Designing a minibinder against General stress protein 18

An exposed strand edge poses two chemical problems at once. Its backbone needs hydrogen bond partners in the right geometry, while the nonpolar side chains around it need a surface that can shield them from water. This site on General stress protein 18, from Synergistota, offered such a strand, flanked by helices and loops. All structures and binding effects described here were computed, not measured.

The target sequence, which may be one domain of the protein: MGKYNTAVDATYSPQSLMENLPSAVIIPGGWAPDKLRMSVEIVSLVAEMHRTRKVIASICHGGSVLVSAGILQGHQVTSFPSIKDDMQCAGAIWVDEPVVISDKLITSRKPSDLPFFTKAILEVLGKK

The starting minibinder, 64 residues long: DLAEVLTEIIREYEADPRWEGFPIPVRYFSDKLYRFIVLAEGRVVVIDVEAFGDVLEITRRELN

Folding the sequences together gives this model.
């Protein structure tokens, strides 16, 4: 089942994703957001996803990538609290909720919020 | 449940130090078929989730 299209879709670099945008991108927290936000390719992908109204989902410290992509002005968001000030300085309206949906932008605070986060992602994807 | 599958995918990759935490692209084909693509250290893991009534079929393939 997954084998049939793998060769066509095997290149999943940020550049190849820019050429054929996915329906959503999920930015996990964890280890990498400080490194991801320095990647012009990843930041550009997130910005293009936002410009073309694809789903962008970010949890925990993943919100720092959204700050770098410059897509937060006027959106209600949440995140791990340590980056609240950063998101507010980037123009967001930060709220303390398990998940926040603003148009196609979905944000959550921490791993215990994952059930809310994933339900929101699937809900927004299904509404197209 | 599809949300539980996605929750577990995210938990697995956030917890594993071998993954670089790259964004996870999702391709939506229908209410019955999703593709989640995980990129780490030059590895590509393609996860297809297909619904057959109440049953989910999960296919995971690593590309090296």
């Amino acid at each position: 089942m997954g084998k049939y299209n793998t060769a066509v879709d095997a290149t999943y670099s940020p550049q190849s994703l820019m050429e054929n945008l996915p329906s959503a991108v999920i930015i996990p927290g964890g280890w990498a957001p400080d490194k991801l936000r320095m990647s012009v390719e990843i930041v550009s992908l997130v910005a293009e996803m936002h410009r073309t109204r694809k789903v962008i989902a970010s949890i925990c410290h993943g919100g720092s990538v959204l700050v770098s992509a410059g897509i937060l002005q006027g959106h209600q968001v949440t995140s791990f609290p340590s980056i609240k000030d950063d998101m507010q300085c980037a123009g967001a309206i930060w709220v303390d909720e398990p998940v926040v949906i603003s148009d196609k932008l979905i944000t959550s605070r921490k791993p215990s919020d994952l059930p809310f986060f994933t339900k929101a992602i699937l809900e927004v994807l299904g509404k197209k | 449940d599809l949300a539980e599958v996605l929750t577990e995918i995210i938990r697995e990759y956030e917890a594993d130090p071998r993954w670089e935490g790259f964004p996870i692209p999702v391709r939506y084909f229908s209410d019955k078929l999703y593709r989640f693509i995980v990129l780490a250290e030059g590895r590509v893991v393609v996860i297809d989730v297909e619904a057959f009534g109440d049953v989910l079929e999960i296919t995971r393939r690593e590309l090296n």

In the starting model, the binder's first strand ran along the target's, with binder I24 and V26 making backbone hydrogen bonds to target I26, A24 and S23. The binder's first helix lay against the target helix bearing L114, T118 and L122, and its second and third strands covered target Y12. Each trial edited the best design so far and was compared with it.

Trial 1, P23->S in the binder's first strand, was predicted to diminish binding greatly. The proline ring had rested against target V25, L36 and I42, and with serine the binder had no reliable placement. A small polar side chain probably gave up nonpolar contact that this version of the interface could not spare. The edit was dropped.

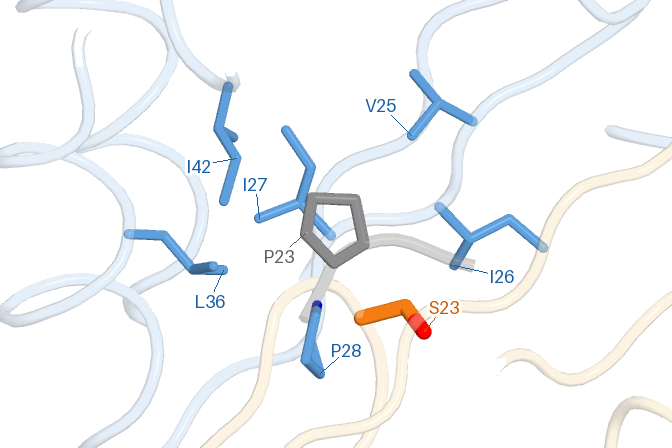
P23->S beside target V25, L36 and I42, with the old side chain in gray, the new one in orange and target residues in blue. Dashes in these pictures mark polar contacts in a single prediction; the text goes by what most predictions agree on, which may be fewer bonds.

Trial 2 made L2->E in the first helix, and predicted affinity fell sharply. Leucine had met target L122, a pairing of two hydrocarbon side chains. The variant's binding position was uncertain, but a charged carboxylate would plausibly be a poor partner for that leucine. The binder kept L2.

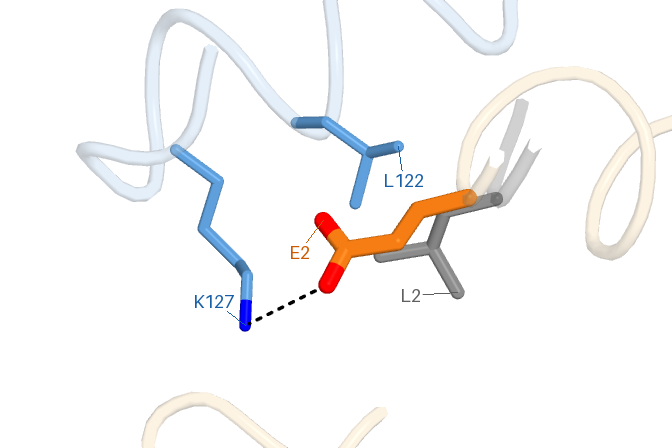
L2->E near target L122 and K127.

In trial 3, F22->E was predicted to be highly damaging. Phenylalanine, in the loop before the first strand, had leaned on target I42. Glutamate is costly to pull out of water against such a surface, which may be why no convincing complex emerged. The starting design stayed in place.

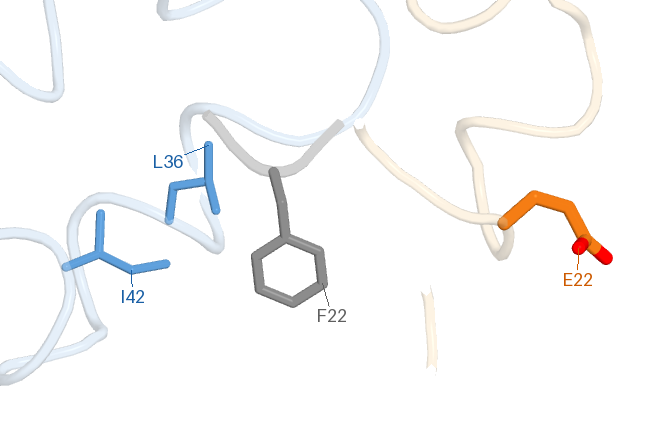
F22->E near target L36 and I42, with the variant laid onto the earlier design's pose.

Trial 4 combined A3->Y/E14->F in the first helix, and predicted binding was much weaker. Binder A3 had touched target K119 and hydrogen bonded through its backbone to T118, while binder E14 had met target P28 and bonded to the backbone of G29. The variant could not be placed with confidence. Crowding by either ring or loss of the glutamate's hydrogen bond could be responsible, and both edits were discarded.

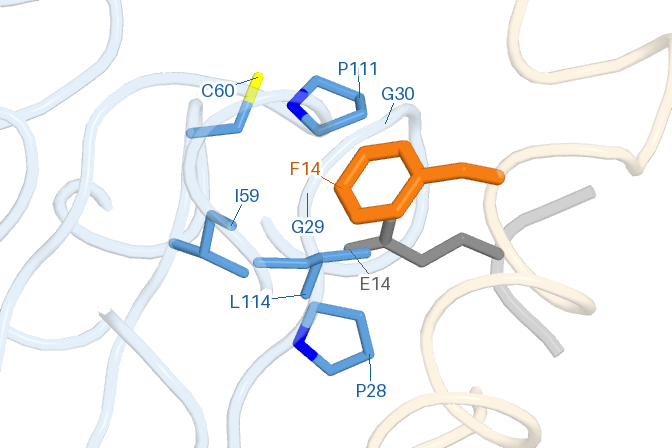
E14->F among target P28, G29, P111 and L114.

Trial 5, P25->I in the first strand, was predicted to boost binding greatly. Isoleucine touched target L17 and P22, just as proline had. Elsewhere, binder Y13 gained contact with target P28 and A32, binder E20 also reached A32, and binder R27 lost target P22. Proline lacks a backbone NH and restricts the chain's shape, whereas isoleucine favors strands, so a more regular strand may have seated the whole binder better. This became the best design so far.

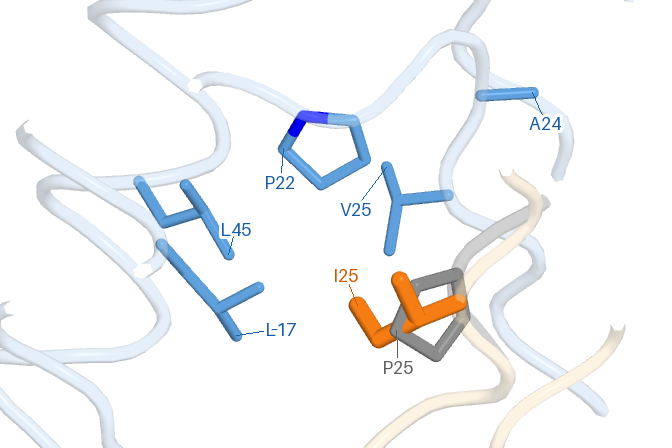
P25->I beside target L17, P22 and V25.

Trial 6 tried I24->V next door and was predicted to be neutral. Valine kept the backbone hydrogen bond and packing with target I26 but no longer reached P28, while binder I25 picked up target V25. With strand pairing intact, one carbon apparently mattered little. Isoleucine stayed.

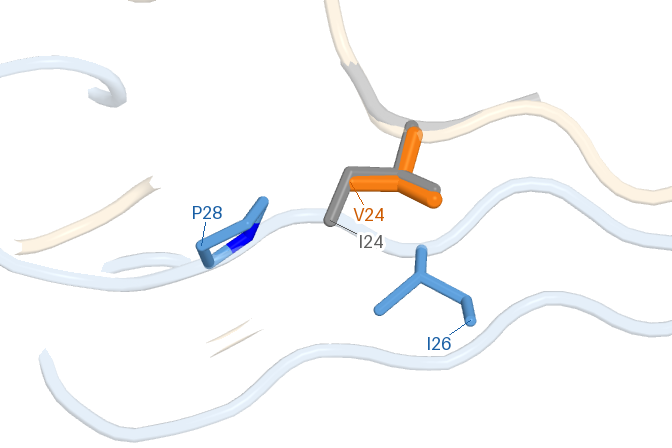
I24->V beside target I26 and P28.

With I25->V/V26->N in trial 7, predicted affinity fell steeply. Binder I25 had contacted target L17 and P22, and binder V26 had paired with the target backbone while lying against A24 and I26. No dependable arrangement remained. Asparagine, polar and less suited to strands, was a plausible cause, but neither edit was tested alone and neither was kept.

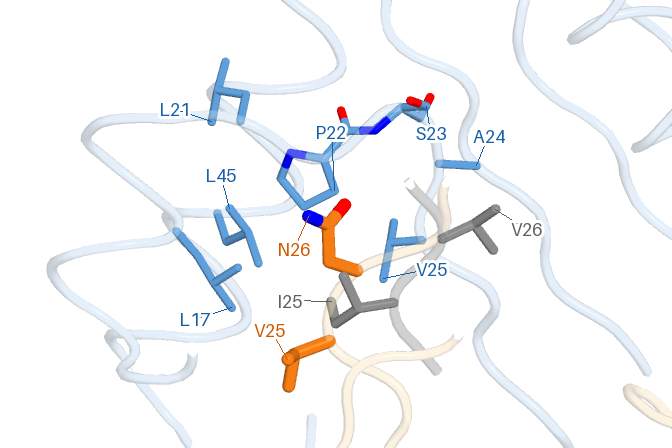
I25->V/V26->N near target L17, P22, S23 and A24, with the variant laid onto the earlier design's pose.

Trial 8, L63->V in the fourth strand, left predicted binding about the same. Leucine had reached target V8, whereas the shorter valine made no lasting contact with the target. That contact seemed to contribute little, and the edit was not carried forward.

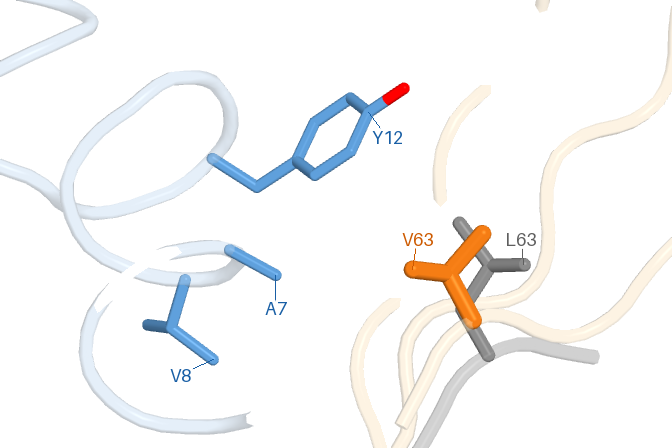
L63->V near target A7, V8 and Y12.

In trial 9, L6->F in the first helix was predicted to be tolerated, with no clear gain. The ring retained target T118, I121 and L122 but lost I26. Binder I25 gained target V25, and binder L39 lost target Y12. The changes may have roughly cancelled, and leucine remained.

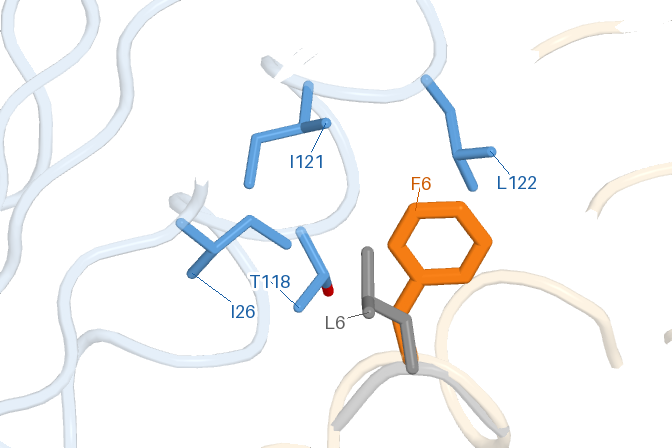
L6->F among target I26, T118, I121 and L122.

Trial 10 reversed a charge with E14->R, and predicted affinity hardly moved. Arginine still lay against target P28 and hydrogen bonded to its backbone in place of G29's. It also reached target P111 and made a backbone hydrogen bond to W31, which binder P17 now touched. This spot apparently accepted a long polar side chain of either charge. The design kept glutamate.

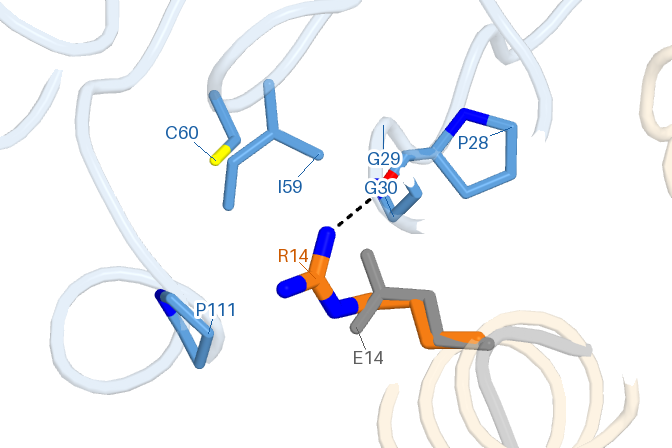
E14->R near target P28, G29 and P111.

Trial 11, I25->P/R60->K, was predicted to be strongly deleterious. Proline still touched target L17 and P22, and binder R27 regained P22, but binder Y13 and E20 lost target A32 and binder L6 lost target I121. Position 60, in the binder's fourth strand, had no persistent target contact with either side chain. Together with trial 5, this pointed to the proline as the likely cause. Both edits were dropped.

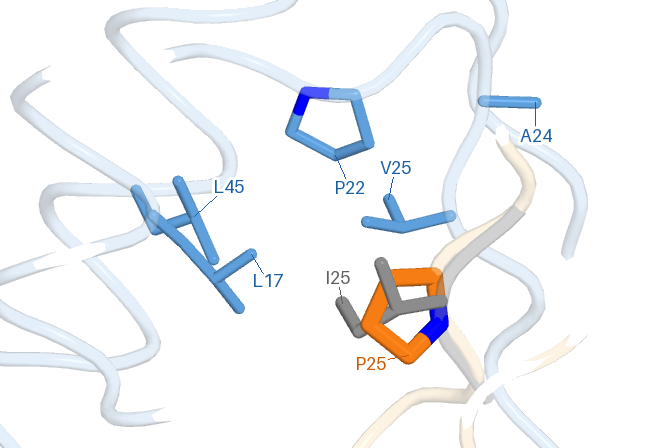
I25->P beside target L17, P22 and V25.

Trial 12 paired P23->S/L39->M, and predicted affinity rose. In the second strand, methionine kept leucine's contact with target Y12 and extended to L17. Serine only grazed target I26, P28 and L36. Binder F22, V26 and R27 gained packing against target P28, L125 and N20 respectively, while the first helix lost some against target I26, L114 and I121.

Serine alone had been predicted to be very damaging in trial 1. Here, binder I25, the longer reach of M39, or both may have compensated, though the gain could not be assigned to either edit. The pair was carried forward.

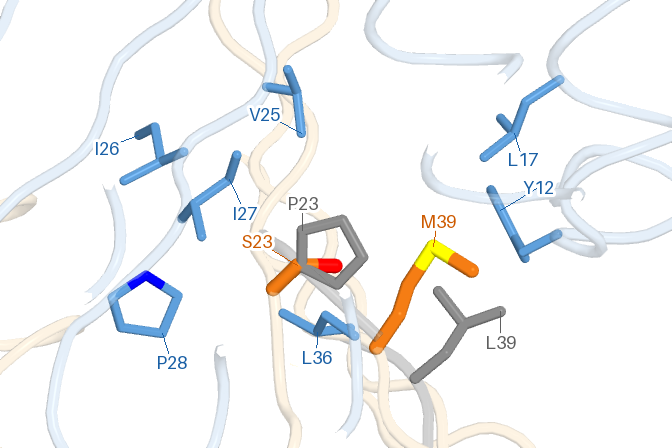
P23->S/L39->M with target Y12, L17, I26, P28 and L36.

Trial 13, I10->V in the first helix, was predicted to be neutral. Isoleucine had touched target L114 and F117, and valine reached only L114. The extra contact appeared dispensable, but removing it offered no advantage, so isoleucine was retained.

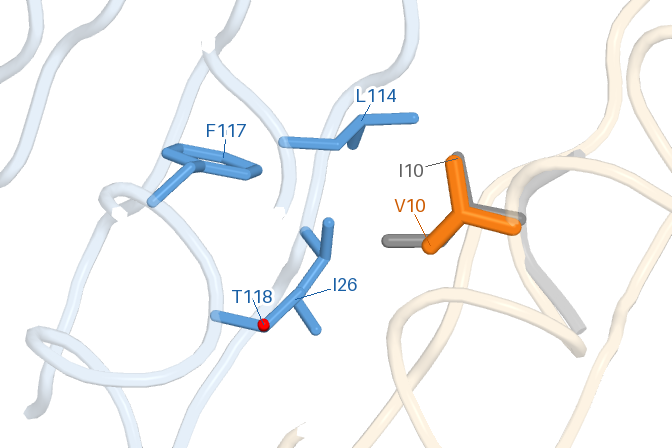
I10->V near target L114 and F117.

In trial 14, S23->F was predicted to be beneficial. Where serine had barely met the target, phenylalanine settled against target L36 and I42, two of the original proline's partners. A large nonpolar ring probably covered this greasy patch better than a small hydroxyl group could. The edit joined I25 and M39 in the best design so far.

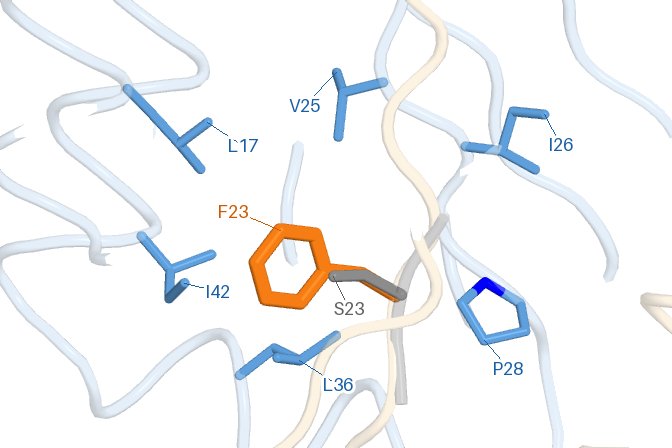
S23->F beside target V25, L36 and I42.

Trial 15 placed T7->F in the first helix, with little change in predicted binding. The ring kept contact with target L114 and added P115, but gave up threonine's hydrogen bond to target T118. Binder L6 also regained target I121. Added packing may have balanced the lost bond, and the edit was set aside.

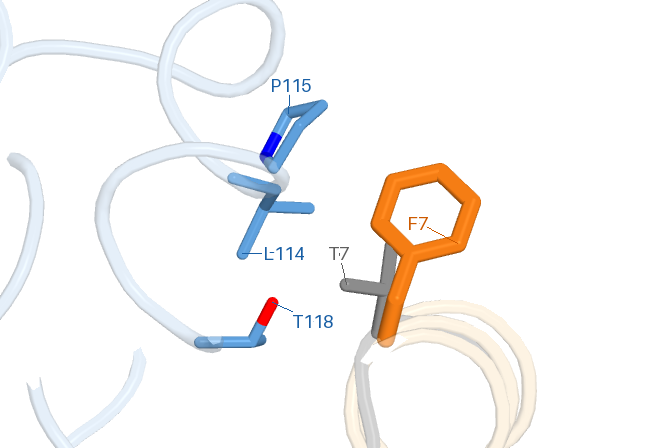
T7->F beside target L114, P115 and T118.

Trial 16, L2->F, was predicted to be tolerated without benefit. Phenylalanine only brushed target L122, against which leucine had packed. Set beside the glutamate of trial 2, though in a different background, this suggested that nonpolar character mattered more here than a close fit. Leucine stayed.

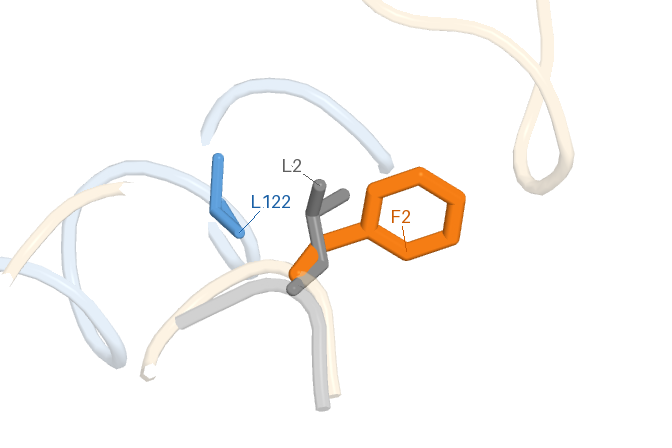
L2->F next to target L122.

Trial 17 made E20->K in the loop before the first strand, and predicted affinity was essentially unchanged. Glutamate had rested on target W31, whereas lysine only skimmed target K35. Binder E41 meanwhile formed a salt bridge with that same K35, perhaps offsetting the lost contact. The edit was not adopted.

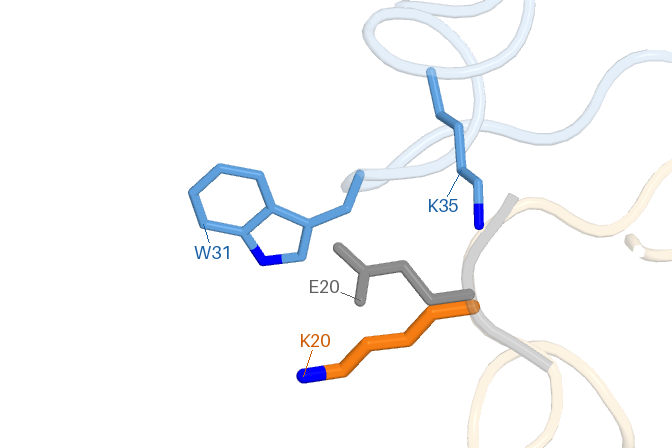
E20->K near target W31 and K35.

The best design overall came from trial 14 and carried P23->F/P25->I/L39->M relative to the start. Its predicted binding was much stronger than the starting design's, and its interface was modelled with confidence.

The final sequence: DLAEVLTEIIREYEADPRWEGFFIIVRYFSDKLYRFIVMAEGRVVVIDVEAFGDVLEITRRELN

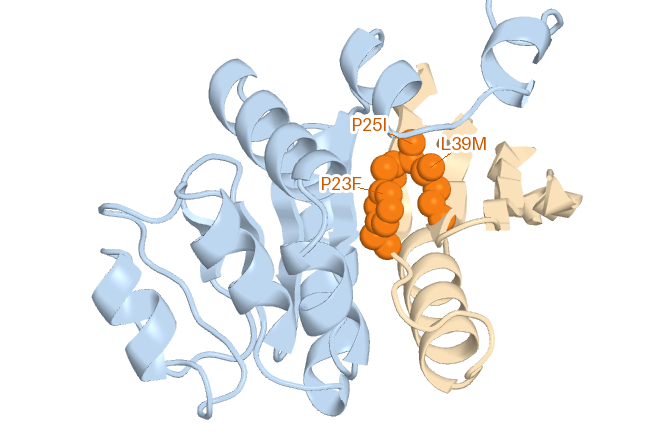
The final complex, with the target in pale blue, the binder in pale orange and the side chains changed by P23->F/P25->I/L39->M as orange spheres.

For this target, the predictions favored a binder built around a nonpolar edge strand. Binder positions 24 and 26 supplied the backbone pairing, with isoleucine or valine at 24 and valine at 26. Isoleucine at 25, over target L17 and P22, gave the largest predicted gain. Phenylalanine at binder 23 suited target L36 and I42, and methionine at binder 39 spanned target Y12 and L17, although it was never tested alone.

Along the binder's helix, positions 2, 6 and 10 accepted nonpolar side chains of differing size, position 7 took threonine or phenylalanine, and position 14 took a long hydrogen bonding residue of either charge. The predictions argued against proline at 25, glutamate at 2 or 22, and serine at 23 without support elsewhere. They also disfavored A3->Y/E14->F and I25->V/V26->N, each seen only as a pair. Above all, they favored strand-forming residues along the target's exposed backbone, with nonpolar cover on both sides.